Engineer: The target is the carrier domain of Saccharomyces cerevisiae fatty acid synthase subunit alpha: VKASLLLHVLVAHKLKKSLDSIPMSKTIKDLVGGKSTVQNEILGDLGKEFGTTPEKPEETPLEELAETFQDTFSGA

The starting design is a 76-residue minibinder: SRRQLRAVQRLIVRLMRMYNFYIYRLEAVPDGSPEAIRLDAIIDRITARLVNAIRREQRLIRLVRREERAASGQNN

Modelled complex:
């Protein structure tokens, strides 16, 4: 459940935006607007926090990415 | 453990509000100013605390679930 919150916080922090200004329906690629350095930093943080990332995590909507992480983050 | 879980959940809400507050202040000051540098450091600290609190919440949720299962299930 809280993998989405953690993802939201990490993305918002790297973008220096408020939590309510980051739509979960967007991808990391959309949110960074072509700034590959910021994109790579976000992806690095995600790998550090969640251990793995899916293929092409930057092209996956945040809400789907969070569901993927929730499965590995919480166990089941 | 339910008491600790509620305390962590309240902390998370407080930290999220603090994060947004300082982001809004950061948006009101010039980039690179001494104030922006101080605000960035504050936001970094709040984010670290928020990440840690979210991780603690996840551990406490699992603990509470085990306690409730043990109280009702009798096995394992």
């Amino acid at each position: 459940v809280k993998a989405s919150l953690l993802l939201h916080v990490l993305v918002a922090h790297k973008l220096k935006k408020s939590l309510d200004s980051i739509p979960m329906s967007k991808t990391i690629k959309d949110l960074v607007g072509g700034k590959s350095t910021v994109q790579n930093e976000i992806l690095g943080d995600l790998g550090k926090e969640f251990g793995t990332t899916p293929e092409k995590p930057e092209e996956t909507p945040l809400e789907e990415l969070a569901e993927t992480f929730q499965d590995t983050f919480s166990g089941a | 453990s339910r008491r600790q879980l509620r305390a962590v959940q309240r902390l998370i809400v407080r930290l999220m509000r603090m994060y947004n507050f300082y982001i809004y202040r950061l948006e009101a000051v010039p980039d690179g100013s001494p104030e922006a540098i101080r605000l960035d450091a504050i936001i970094d600290r709040i984010t670290a605390r928020l990440v840690n609190a979210i991780r603690r919440e996840q551990r406490l949720i699992r603990l509470v679930r085990r306690e409730e299962r043990a109280a009702s299930g009798q096995n394992n």

How does it sit?

Analyst: Its first helix lays M16, Y19, N20, I23 and Y24 against target L5, A12, H13 and K16 through L19. Its second meets target L5, L6 and V9 with L50, V51 and I54, flanked by salt bridges. Every structure and outcome here is a computational estimate, not a measurement.

Engineer: Consider R62N, where the second helix's arginine hydrogen-bonds to the backbone of target F73 and S74. Does it raise, lower or preserve predicted binding?

Analyst: It raises it slightly, making this mutant the best design so far. N62 has no lasting target contact, and binder Q58 leaves target K2, so the contacts don't explain the gain.

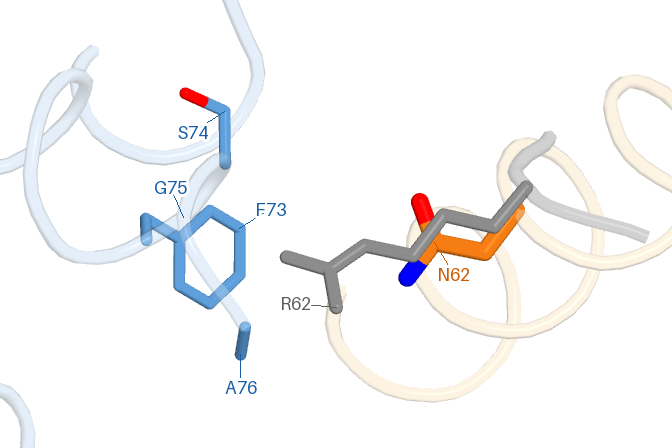
R62N is shown with the old side chain gray, the new one orange, and target F73, S74, G75 and A76 blue. Throughout, dashed lines are the polar contacts of just the one model drawn; some don't hold up in repeat predictions, and the text doesn't count them.

Engineer: Binder I12, in the first helix, grazes target L5, while I61, in the second, rests against target K2. Is I12Y with I61S expected to increase affinity?

Analyst: No, a decrease is expected, though with some doubt, and neither is kept. Y12 reaches target V1 and L5, but S61 loses contact and binder E57 stops leaning on target K2. Thinner cover around that lysine may outweigh the new contacts, but the replacements aren't separated.

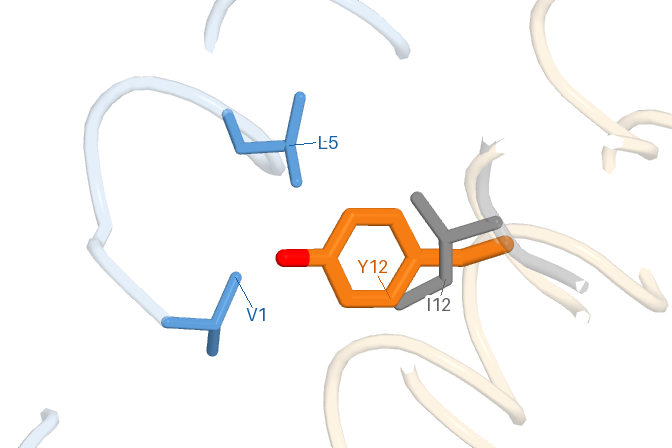
I12Y is shown beside target V1 and L5.

Engineer: Binder M16, in the first helix, lies against target L5 and L19. Is the M16Q mutant predicted to bind worse?

Analyst: No, about equally, and methionine stays. Glutamine keeps only the contact with target L19, suggesting that touching L5 from here matters little.

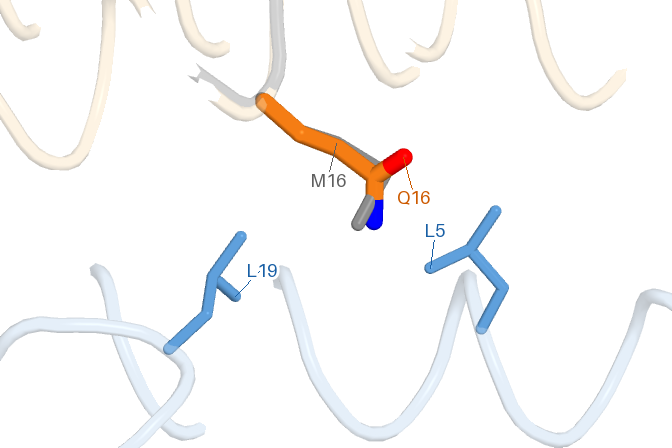
M16Q is shown with target L5 and L19.

Engineer: Binder I12 only brushes target L5, and N52, in the second helix, has no stable target partner. Is predicted binding lower or higher after I12V with N52D?

Analyst: Higher, so both join R62N in the best design so far. V12 still just brushes L5, D52 stays clear of the target, and binder Q58 regains target K2. Aspartate might offset the binder's abundant positive charge, but neither replacement can be credited alone.

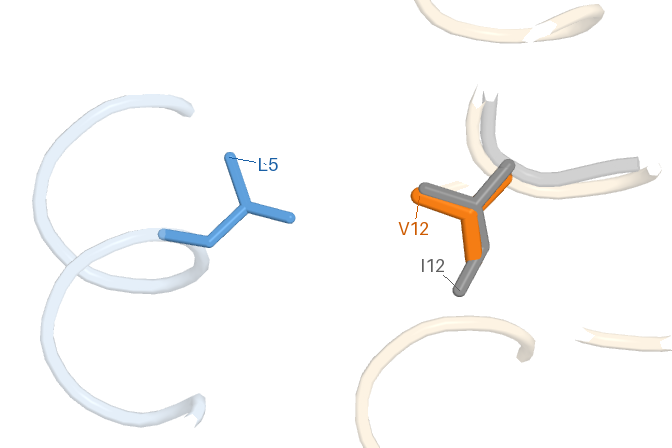
I12V is shown near target L5.

Engineer: I need a binder at least as good as the best design so far. Does T47S, changing a second-helix threonine that touches target H13, clear that bar?

Analyst: No, it is predicted to fall slightly short, so threonine remains. Serine still touches H13 and adds a hydrogen bond to it, while binder Q58 loses target K2. Threonine's methyl group may contribute more than a hydrogen bond that must compete with water.

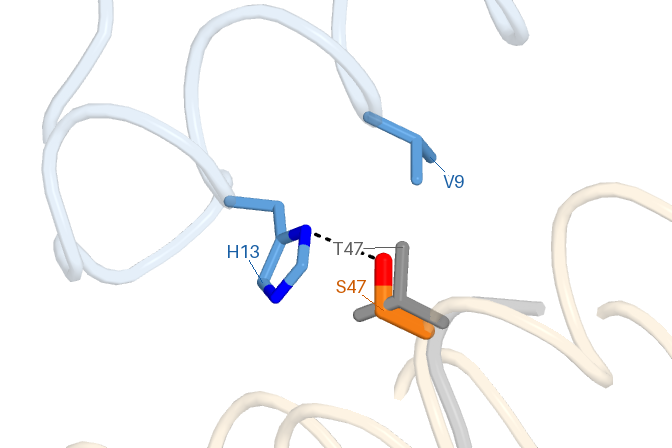
T47S is shown with target V9 and H13.

Engineer: In the first helix, N20 touches target S18 and hydrogen-bonds to the backbone of L19, while I23 covers target K16, K17 and S18. Could you help me understand how N20D with I23A affects recognition?

Analyst: Predicted recognition suffers, and the pair is dropped. The aspartate keeps the backbone bond but sits near the target's own D20, also negative. Alanine reaches only target S18. Charge repulsion, reduced cover of the loop, or both could be responsible.

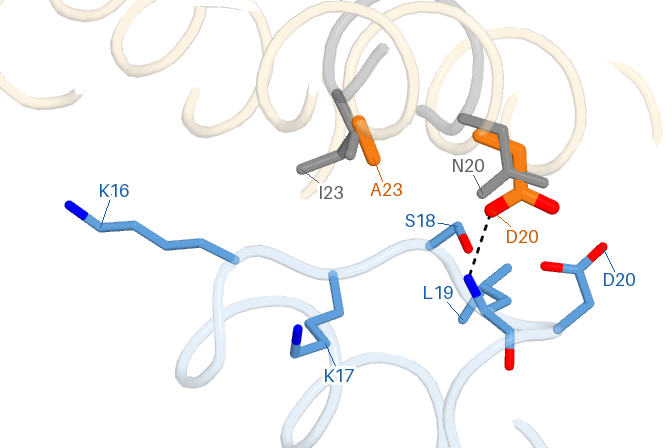
N20D and I23A are shown along target K16 through D20.

Engineer: Consider R59Y with I61W in the second helix. R59 touches target G75 and hydrogen-bonds to its backbone, and I61 meets target K2. Does the pair raise, lower or preserve modelled binding?

Analyst: It lowers it, so neither carries forward. Y59 has no persistent target contact. W61 still meets K2, but that lysine loses its salt bridge with binder E57 and its backbone bond with binder Q58. The bulky ring may disturb those neighbours, although losing the arginine could matter too.

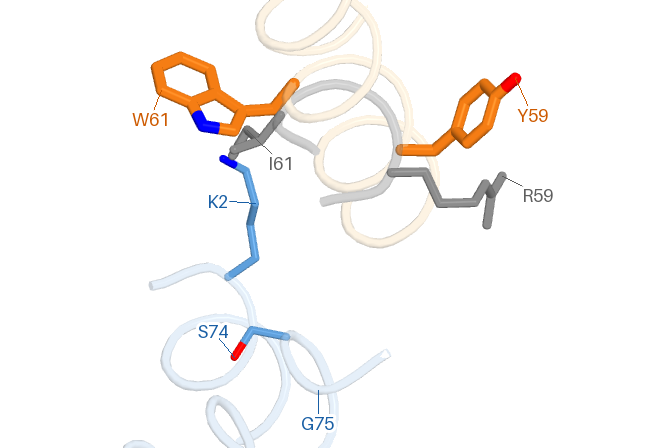
I61W and R59Y are shown with target K2, S74 and G75.

Engineer: With I12V and N52D in place, binder M16 still touches target L5 and L19. Is M16Q expected to increase affinity here?

Analyst: No, essentially no change is expected, and it isn't adopted. Glutamine now touches both leucines, though binder Q58 loses its backbone bond to target K2. The new side chain's carbon stem probably substitutes adequately for methionine.

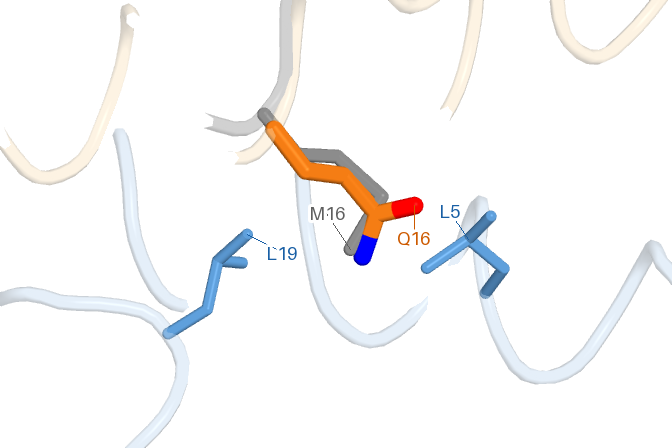
M16Q is shown beside target L5 and L19.

Engineer: Binder N75 lies in the terminal loop, without regular target contact. Is the N75S mutant predicted to bind worse?

Analyst: No, about equally, so N75 stays. Serine finds no partner either, as seems reasonable for a polar swap outside the interface.

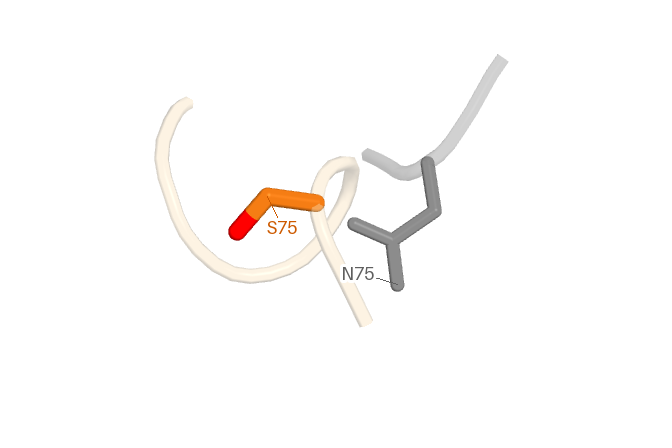
N75S is shown with no target residue close enough to draw.

Engineer: Q58, in the second helix, hydrogen-bonds to target Q70 and the backbone of K2, and touches target K2, F73, S74 and G75. Is computed binding lower or higher after Q58M?

Analyst: Lower, and glutamine is retained. Methionine lies against target K2, A3, L6 and F73 but makes neither hydrogen bond, and binder I61 loses K2. This spot appears to favor an amide's hydrogen bonding over added nonpolar contact.

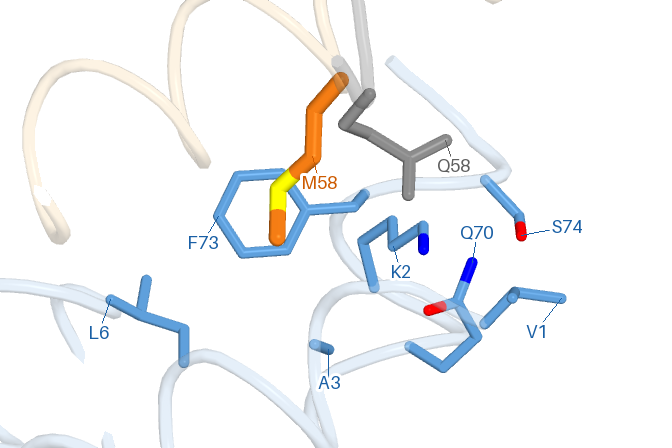
Q58M is shown among target K2, A3, L6, Q70, F73 and S74.

Engineer: Y19, in the first helix, hydrogen-bonds to the backbone of target A12, H13 and K17, and touches A12, H13, S18 and L19. Does Y19F at least match the best design so far?

Analyst: Yes, it is predicted to surpass it, and Y19F is carried forward. Phenylalanine gives up those bonds but stays against target A12, H13 and L19. Binder L26 gains target K16, and binder R55 bonds to the backbone of target E49. Possibly the hydroxyl's bonds don't repay the cost of stripping away its water.

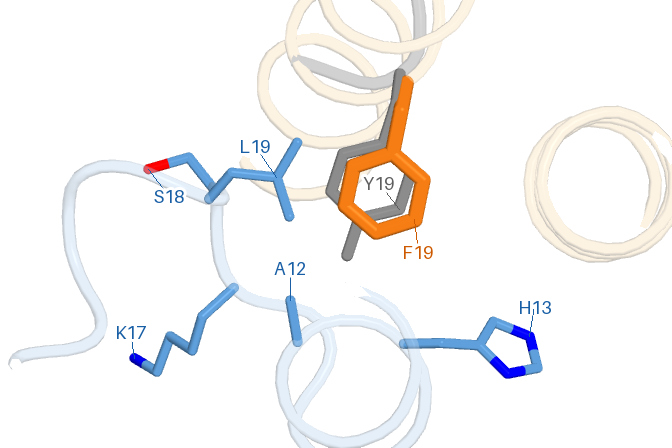
Y19F is shown with target A12, H13, K17, S18 and L19.

Engineer: In the second helix, I54 nestles against target K2, L5 and L6, and I61 against K2. I wonder what I54N with I61E does to recognition.

Analyst: Predicted recognition suffers greatly, and both are discarded. N54 bonds to the backbone of target K2 and still touches K2 and L5, but loses L6. E61 shifts to target V1. A polar amide in the leucine patch is a plausible cause, though its effect isn't isolated from that of I61E.

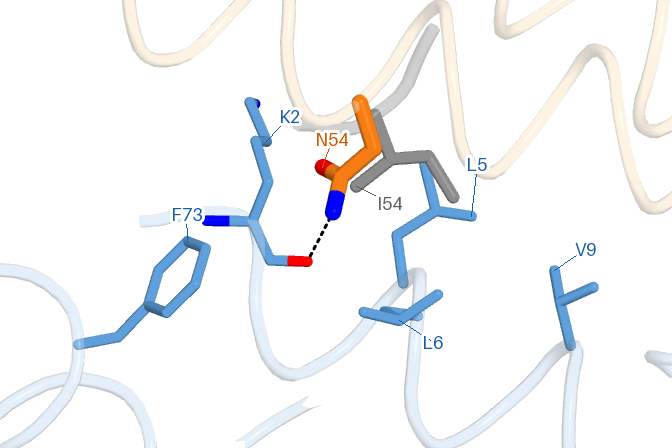
I54N is shown among target K2, L5, L6, V9 and F73.

Engineer: Consider M16Q with F19 present, the binder's methionine again touching target L5 and L19. Does it raise, lower or preserve predicted binding?

Analyst: It preserves it, and the best design so far is unchanged. Glutamine contacts both leucines, while binder Q58 loses its bond to target Q70. A side chain of similar length seems sufficient here.

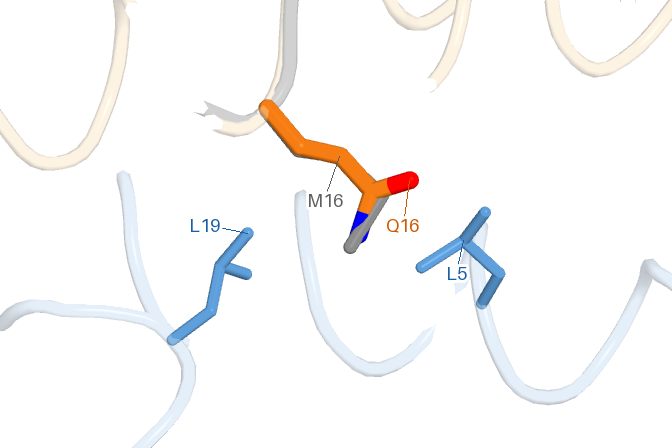
M16Q is shown near target L5 and L19.

Engineer: Binder I46, in the second helix, makes no sustained target contact. Is I46V expected to increase affinity?

Analyst: No, a decrease is expected, so isoleucine stays. Valine makes no contact either, but binder R55 loses target F73 and its backbone bond to target E49. Direct contacts don't explain this; I46 may help hold the binder's helices in position.

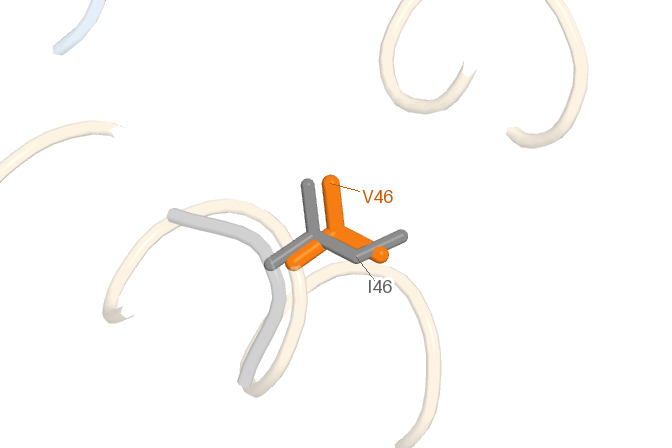
I46V is shown with no target residue near enough to draw.

Engineer: Which design is best overall?

Analyst: The one carrying I12V, Y19F, N52D and R62N. It is predicted to be far better than the start, with a confidently modelled interface in which N62 now bonds to the backbone of target S74.

Its sequence is: SRRQLRAVQRLVVRLMRMFNFYIYRLEAVPDGSPEAIRLDAIIDRITARLVDAIRREQRLINLVRREERAASGQNN

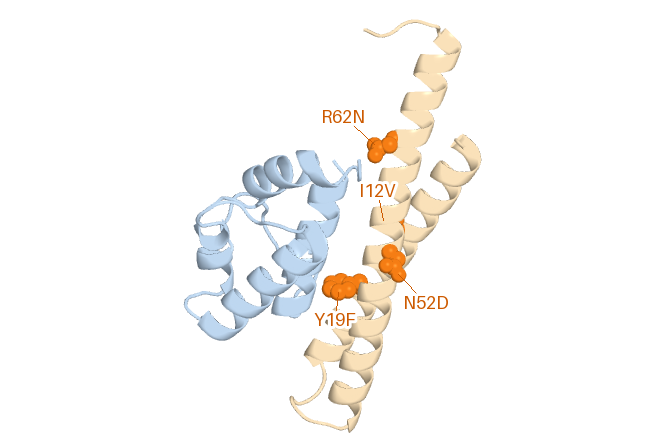
The final complex is shown with the target pale blue, the binder pale orange, and side chains that differ from the start as orange spheres.

Engineer: What does this target want from a binder?

Analyst: The predictions favor a nonpolar centre: phenylalanine at binder position 19 against target A12, H13 and L19, and binder L50, V51 and I54 over target L5, L6 and V9. They prefer a hydrogen-bonding glutamine at binder position 58, isoleucine at 46 and, slightly, threonine at 47, while 16 accepts methionine or glutamine. The favored design keeps I23 on the target's loop, I61 on target K2, and salt bridges from binder D40, R55 and E57 to target K16, E49 and K2 respectively.

On evidence from paired replacements only, the predictions discourage acid at binder position 20, shrinking 23, polarity at 54, tyrosine at 59, and serine, tryptophan or glutamate at 61.